# Side-chain swaps in a minibinder against a prophage tail fiber protein

The target was a prophage tail fiber N-terminal domain-containing protein from Enterobacteriaceae.

Target sequence: MAVRISGVLKDGAGKPIQNCTIQLKARRNSTTVVVNTVASENPDEAGRYTMDVEYGQYSVSLLVEGFPPSHAGIITVYEDSKPGTLNDFLGAMTEDDARPEALRRFELMVEEVARNASAVAQNTAAAKKSASDASTSAREAATHATDAAGSARAASTSAGQAASSAHCPAPAYCSAARFLIHPPDLQPALH

Starting binder: SAESQVSALIAIISFMIEILRNMKKRIKSPKVDRLMRILKRIKKELRKAKKELEKAEKKKKKS

Computed backbone of the complex, before any changes:
């Protein structure tokens, strides 16, 4: 027997979180429920999740590819639980968690979140470095393109000067360069 | 993605703050207030990091 837990996973700004895995691990056995939030261009579908959860107590984690699981809390599903959102179930446990040992468990969860926030700081620093490296490479490519354009202009000028000299060989050059210039086949070794 | 991880952490922190607000209604403890302050600080820093990750992603696309 199971209860339906469904809704839209949202960040603190109300935006749906797509492609996030919600994992429920039962505390009494090896049962695991896994569902991914929907990725969709349809805003009515983005971030949606639906799962059928048997009665019991579960540890809830959120997973994103390439990162460690983040623990979201503990839920209890009773035989008389109503269908609802994950928030409804996470919020419902607060009365049983008023005891000192519940506060200690919650403090451990806060410490885990702090560690995961440290990992975000490292990932943010890496992302800034990658963006800076990309900007540096773009500047280097632009410099190379400018140098290549300058070299091409210099080569064209030299070919024109060489053509004018060859047209009037020796000191007695006679007429302006009235021959056809070979467009792209300049030979650097001739000059 | 790193931005998706940040969003998931912000969602978890928002859940935890709501739980602490409910606890505060029933318990008068300095620990509840301290934990709430810690979580609010972390949430603020994660929002900054999310903005920086978005900026870094835009720079990579322009290269």
């Amino acid at each position: 027997m199971a209860v339906r837990i469904s809704g839209v996973l949202k960040d603190g700004a109300g935006k749906p979180i797509q492609n996030c895995t919600i994992q429920l691990k039962a505390r009494r056995n090896s049962t695991t429920v896994v569902v991914n939030t929907v990725a969709s261009e349809n805003p009515d579908e983005a971030g949606r999740y639906t799962m059928d959860v048997e009665y019991g107590q579960y540890s809830v984690s959120l997973l994103v590819e390439g990162f460690p699981p983040s623990h979201a809390g503990i839920i209890t599903v009773y035989e008389d639980s109503k269908p609802g959102t994950l928030n409804d179930f996470l919020g419902a446990m607060t009365e049983d968690d008023a005891r000192p040992e519940a506060l200690r468990r919650f403090e451990l969860m806060v410490e885990e979140v702090a560690r995961n926030a440290s990992a975000v700081a490292q990932n943010t620093a890496a992302a800034k470095k990658s963006a800076s490296d990309a900007s540096t490479s773009a500047r280097e490519a632009a410099t190379h393109a400018t140098d290549a354009a300058g070299s091409a202009r210099a080569a064209s000028t030299s070919a024109g000067q060489a053509a004018s000299s060859a047209h009037c060989p020796a000191p007695a050059y006679c007429s302006a360069a009235r021959f056809l210039i070979h467009p792209p086949d300049l030979q650097p070794a001739l000059h | 993605s790193a931005e998706s991880q940040v969003s998931a952490l912000i969602a978890i922190i928002s859940f935890m703050i709501e739980i602490l607000r409910n606890m505060k209604k029933r318990i008068k403890s300095p620990k509840v207030d301290r934990l709430m302050r810690i979580l609010k600080r972390i949430k603020k820093e994660l929002r900054k990091a999310k903005k920086e990750l978005e900026k870094a992603e835009k720079k990579k696309k322009k290269s």

All structures and outcomes were computed rather than measured, with each effect inferred by comparing predicted interfaces.

## 1. Binder position 9

Modelling placed the swap of leucine 9 to alanine far below the parent sequence. Leu9, in the binder's first helix, had rested against target Asn116; with alanine, no reliable arrangement of the complex emerged. Shortening the side chain to a methyl group probably removed important packing against the target helix. Leucine was retained.

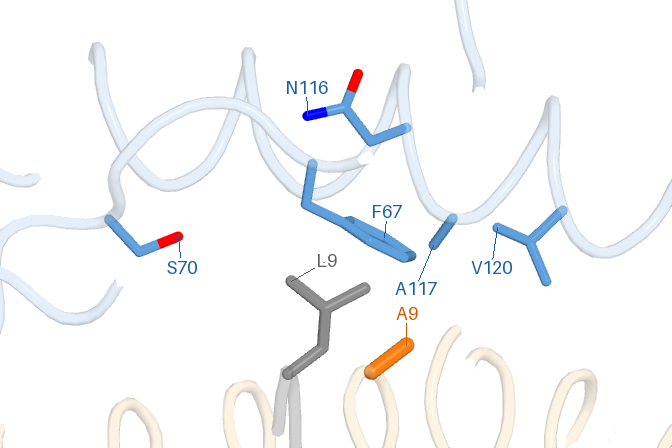
Leucine 9 to alanine near target Asn116, Ala117 and Val120, with the old side chain gray, the new one orange and target residues blue. Dashes in these pictures mark polar contacts in a single prediction; only those that persist from model to model count as bonds in the text.

## 2. Binder positions 5 and 63

With glutamine 5 to isoleucine and serine 63 to aspartate, predicted binding deteriorated sharply. Gln5, in the first helix, had contacted target Val64 and Phe67, while the terminal Ser63 only grazed target Ala134. The variant could not be placed reliably, leaving no contacts to explain the loss or assign it to either swap. Both were discarded.

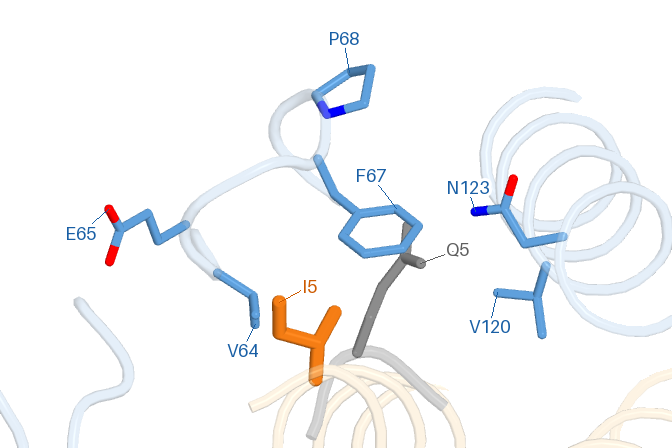
Glutamine 5 to isoleucine near target Val64, Phe67 and Val120.

## 3. Binder position 8

Alanine 8 to valine gave a variant predicted to bind better than the parent sequence. This first-helix residue kept its contact with target Leu62 and now also reached Ile17, suggesting that the extra methyl groups filled spare hydrophobic space. Binder Gln5 exchanged its contact with target Val64 for a hydrogen bond to Ser70. Val8 was carried forward.

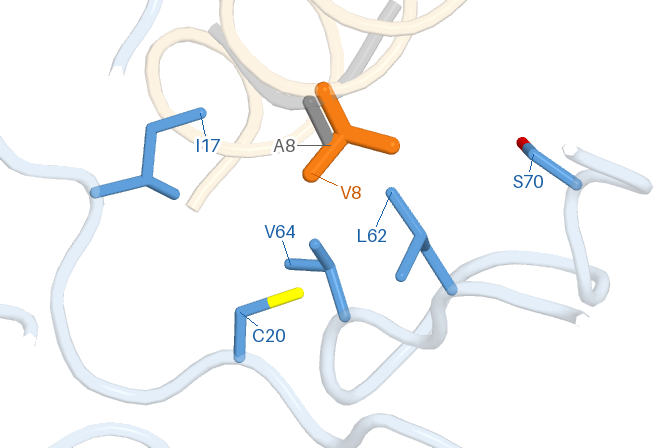
Alanine 8 to valine among target Ile17, Cys20, Leu62 and Val64.

## 4. Binder position 5

Glutamine 5 to tyrosine was judged neutral for predicted binding. Tyrosine stayed against target Phe67 and reached Val120, but lacked glutamine's hydrogen bond to Ser70. The added packing may have offset that loss. Elsewhere, binder Lys50 came near the like-charged target Lys15. Glutamine remained.

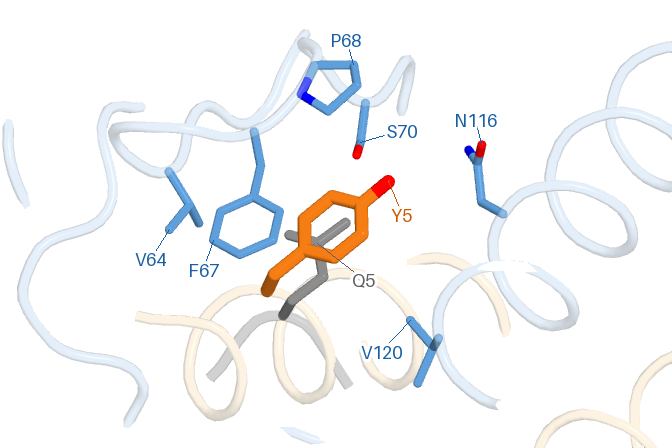
Glutamine 5 to tyrosine beside target Phe67, Ser70 and Val120.

## 5. Binder position 5

The variant with glutamine 5 to threonine ranked below the parent sequence in the predictions. Threonine still touched target Phe67 but lost the Ser70 hydrogen bond and, unlike tyrosine, did not reach Val120. This position seemed to need a side chain long enough to extend beyond Phe67. The swap was dropped.

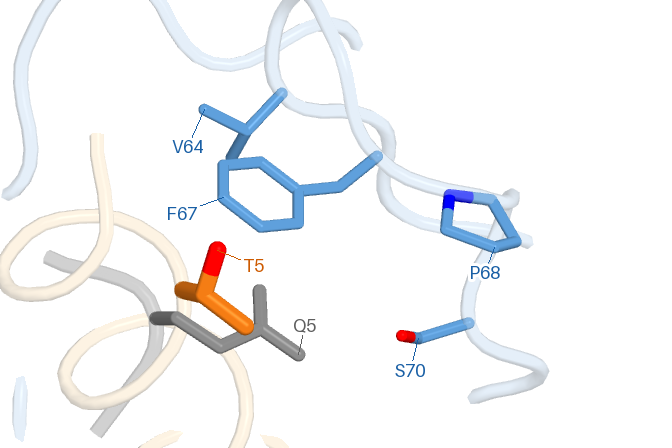
Glutamine 5 to threonine beside target Phe67 and Ser70.

## 6. Binder positions 7 and 53

Serine 7 to histidine, combined with leucine 53 to proline, weakened predicted binding. In the first helix, His7 preserved the contact with target Ile17, reached Lys15 and hydrogen-bonded to Asp11. In the second, Pro53 touched target Thr124 as leucine had. However, binder Val6 and Leu46 both lost target Val120. Proline lacks a backbone amide hydrogen and may have disturbed the helix, although its effect was not isolated. Neither swap was kept.

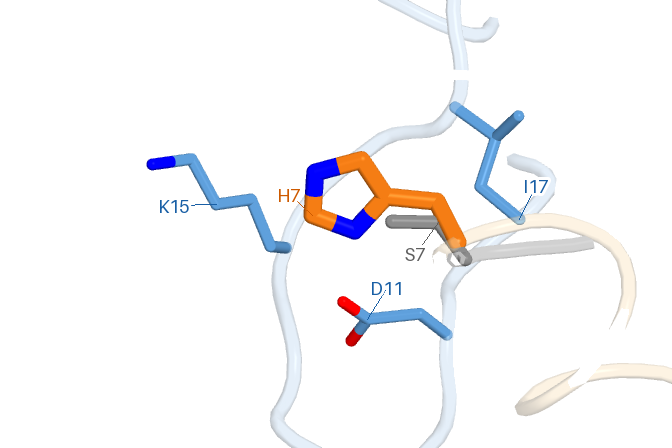
Serine 7 to histidine near target Asp11, Lys15 and Ile17.

## 7. Binder positions 19 and 59

Isoleucine 19 to glutamine together with lysine 59 to alanine yielded a likely better binder than the parent sequence, according to the model. In the first helix, Gln19 maintained isoleucine's contact with target Phe106 and added a hydrogen bond to the Ala72 backbone. Late in the second helix, Ala59 only brushed target Ala131, which lysine had lain against. Glutamine's ability to combine packing with a polar bond offered a plausible explanation, but the swaps were not separated. Both entered the parent sequence.

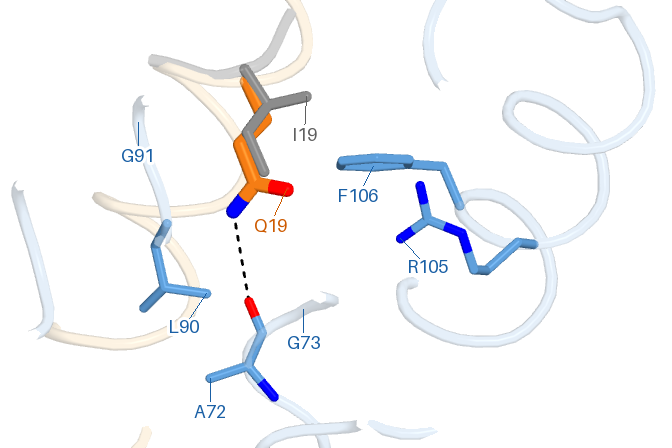
Isoleucine 19 to glutamine near target Ala72, Leu90 and Phe106.

## 8. Binder position 49

Alanine 49 to threonine came out as a gain for predicted binding. Alanine, in the second helix, had scarcely reached target Thr124, whereas threonine settled against it. The slightly larger side chain probably closed a gap between the helices. Binder Leu9 also gained a contact with target Val113. Thr49 was adopted.

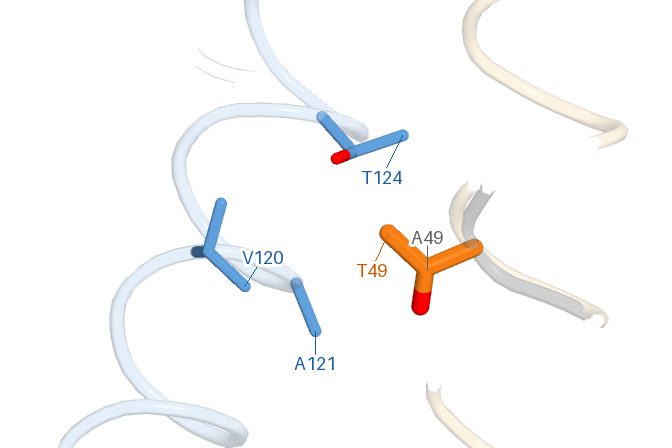
Alanine 49 to threonine facing target Val120, Ala121 and Thr124.

## 9. Binder position 9

Modelling put leucine 9 to isoleucine below the parent sequence. Leucine had spanned target Val113, Asn116 and Ala117; isoleucine kept only Asn116 of these and shifted toward Val120. Binder Gln19 also lost its hydrogen bond to the target Ala72 backbone. Since the two side chains are isomers, shape appeared to matter here along with the size implicated by alanine. Leu9 stayed.

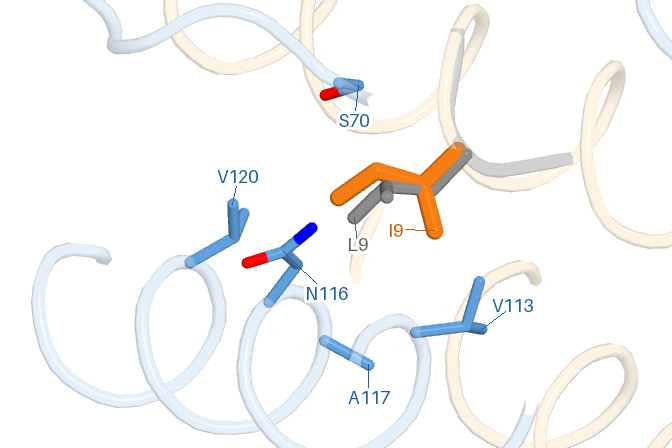
Leucine 9 to isoleucine near target Val113, Asn116, Ala117 and Val120, with the old binder superimposed on the new pose.

## 10. Binder positions 31 and 34

With lysine 31 to arginine and arginine 34 to lysine, predicted binding held steady. Both lay early in the second helix. Arg31 preserved the contact with target Leu103 and the salt bridge to Glu107. Arg34 had only skimmed Glu107, and Lys34 made no persistent target contact. Conserving the charge pair probably explained the tolerance. The parent sequence was unchanged.

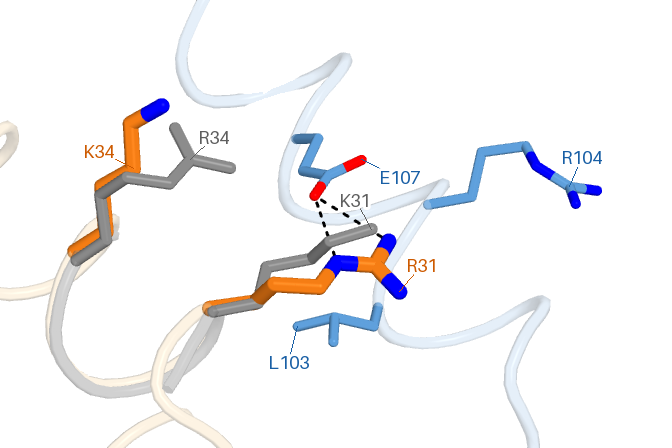
Lysine 31 to arginine and arginine 34 to lysine near target Leu103, Arg104 and Glu107.

## 11. Binder positions 12 and 16

Isoleucine 12 to valine plus methionine 16 to lysine, both in the first helix, produced a much poorer predicted binder. Val12 retained target Leu62 and Ala72 but lost Ser70. Methionine had nestled against target Phe106, Met109 and Val110; lysine kept Met109, touched Val113 and hydrogen-bonded to the His71 backbone. That bond was unlikely to repay the cost of placing a charge in a hydrophobic patch. Both swaps were rejected.

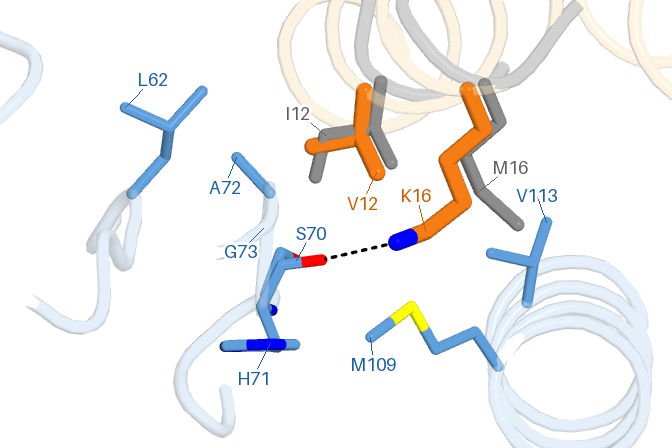
Methionine 16 to lysine and isoleucine 12 to valine among target Leu62, His71, Ala72, Met109 and Val113.

## 12. Binder position 56

Alanine 56 to tyrosine proved neutral in the binding prediction. Alanine, late in the second helix, had been marginally in contact with target Lys128 and Ala131. Tyrosine formed no lasting target contact, so its ring apparently neither added packing nor obstructed the interface. It was not adopted.

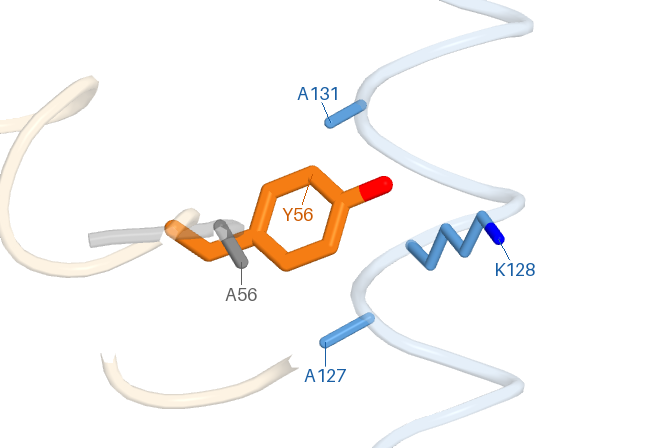
Alanine 56 to tyrosine near target Ala127, Lys128 and Ala131.

## 13. Binder positions 19 and 31

The variant combining glutamine 19 to valine and lysine 31 to tryptophan was predicted to fall far below the parent sequence. Val19 touched target Gly91 and Phe106 but lost Leu90 and could not form the side-chain hydrogen bond to Ala72. Trp31 merely grazed target Leu103 and Glu107, without the salt bridge. Either missing polar interaction could have contributed. Gln19 and Lys31 were retained.

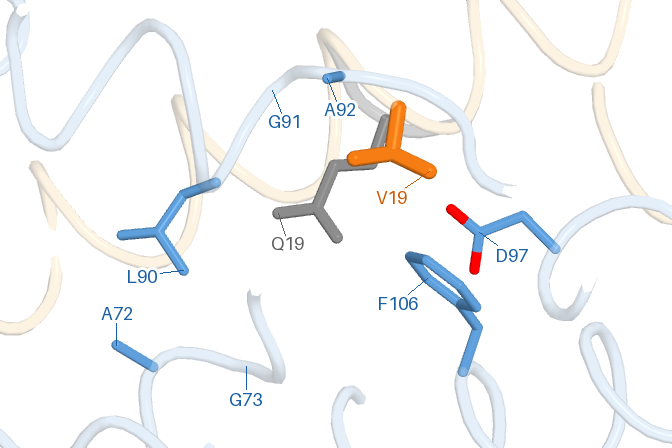
Glutamine 19 to valine near target Ala72, Leu90, Gly91 and Phe106.

## 14. Binder positions 5 and 7

Predicted binding declined with glutamine 5 to alanine and serine 7 to tyrosine. Gln5 had bridged target Phe67 and Val120, whereas alanine reached only Phe67. Tyr7 contacted target Ile17, just as serine had. The decline resembled that with threonine at position 5, although a cost from Tyr7 could not be excluded. Neither swap was carried forward.

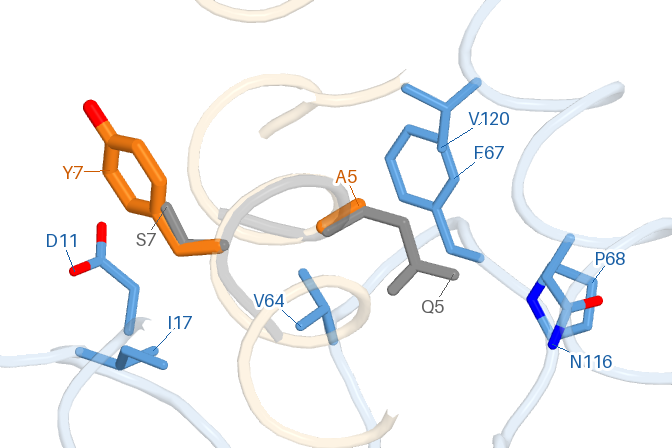
Glutamine 5 to alanine and serine 7 to tyrosine near target Ile17, Phe67 and Val120.

## 15. Binder position 12

Isoleucine 12 to valine, this time alone, was expected to bind on par with the parent sequence. Valine again held target Leu62 and Ala72 while losing Ser70, suggesting that the hydrophobic contacts sufficed. This tolerance pointed to Lys16 as the main cause of the large loss in variant 11. Isoleucine remained in place.

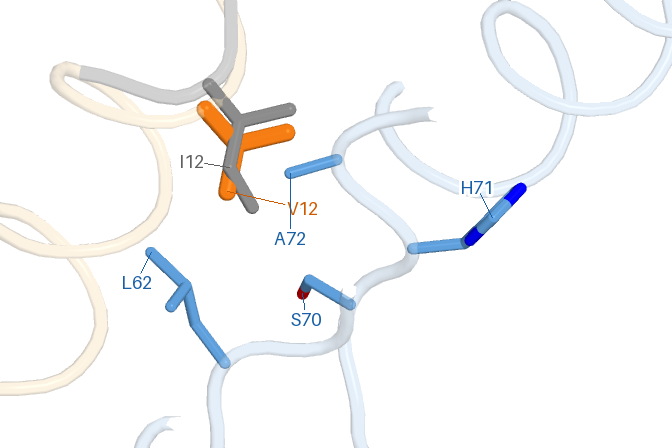
Isoleucine 12 to valine against target Leu62, Ser70, His71 and Ala72.

## 16. Binder positions 16 and 56

Methionine 16 to leucine with alanine 56 to valine counted as an improvement in predicted binding. Leu16 gave up target Val110 but stayed against Phe106 and Met109, keeping the patch nonpolar. Val56 turned alanine's marginal approach into packing against target Ala127 and Lys128, which tyrosine had not achieved. Binder Glu52 also formed a salt bridge with Lys128. A closer fit at either site could have been responsible, and both swaps were kept.

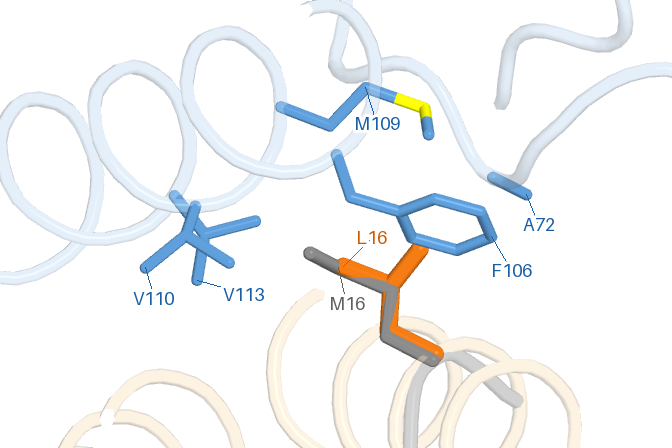
Methionine 16 to leucine near target Phe106, Met109, Val110 and Val113.

## 17. Binder position 56

The model placed valine 56 to isoleucine level with the parent sequence. Both side chains lay against target Ala127 and Lys128, so the additional carbon seemed to find nothing further to fill. Val56 was retained.

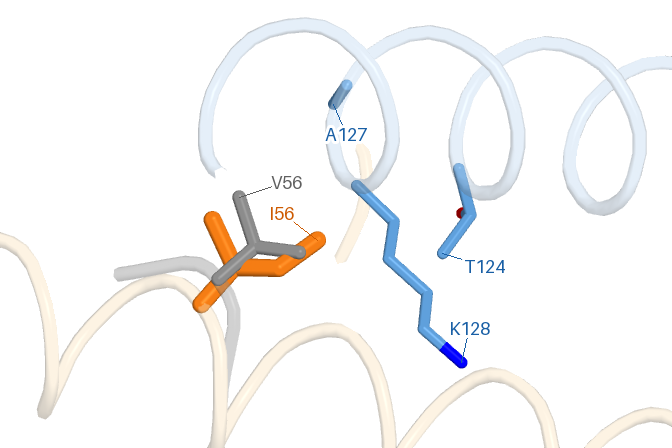
Valine 56 to isoleucine facing target Ala127 and Lys128.

## 18. Binder positions 6 and 9

With valine 6 to glutamine and leucine 9 to arginine, predicted binding worsened greatly. Valine, in the first helix, had rested on target Val120, which glutamine hardly touched. Arg9 moved onto Val120 and abandoned leucine's contacts with Asn116 and Ala117. Putting polar groups against this largely nonpolar surface was probably costly. The result matched the sensitivity of position 9, though neither swap was isolated. Both were discarded.

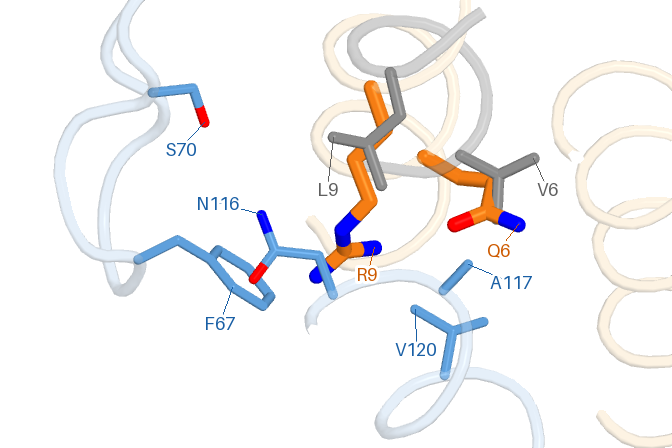
Leucine 9 to arginine and valine 6 to glutamine near target Asn116, Ala117 and Val120.

## Final design and favored features

Variant 16 was the best overall, with a confidently modelled interface and far better predicted binding than the starting design. It carried Val8, Leu16, Gln19, Thr49, Val56 and Ala59.

Final binder: SAESQVSVLIAIISFLIEQLRNMKKRIKSPKVDRLMRILKRIKKELRKTKKELEKVEKAKKKS

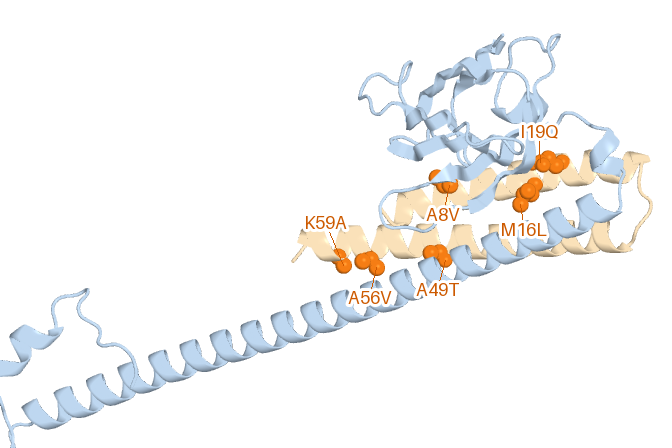
The final complex, with the target pale blue, the binder pale orange and side chains differing from the start as orange spheres.

The predictions favored a closely fitted hydrophobic face on the binder's first helix. This meant valine at position 8 against target Ile17, Cys20, Leu62 and Val64, and leucine at 9 against Asn116 and Ala117. Isoleucine or valine suited position 12, against target Leu62 and Ala72, while position 16 appeared to need a nonpolar side chain against Phe106 and Met109. Position 5 preferred the reach of glutamine or tyrosine beside target Phe67.

Along the second helix, the better designs had modestly sized, branched residues: threonine at 49 against target Thr124, and valine or isoleucine at 56 against Ala127 and Lys128. They also had polar anchors, namely Gln19 bonding to the target Ala72 backbone and lysine or arginine at 31 pairing with target Glu107. The evidence for these anchors, and for Val56 over alanine, came only from paired swaps.

The predictions argued against replacing Leu9, even with isoleucine, shortening residue 5, placing a charge at 16, or removing both polar anchors. Proline within the second helix remained suspect, and aromatic bulk at 5 or 56 brought no predicted gain.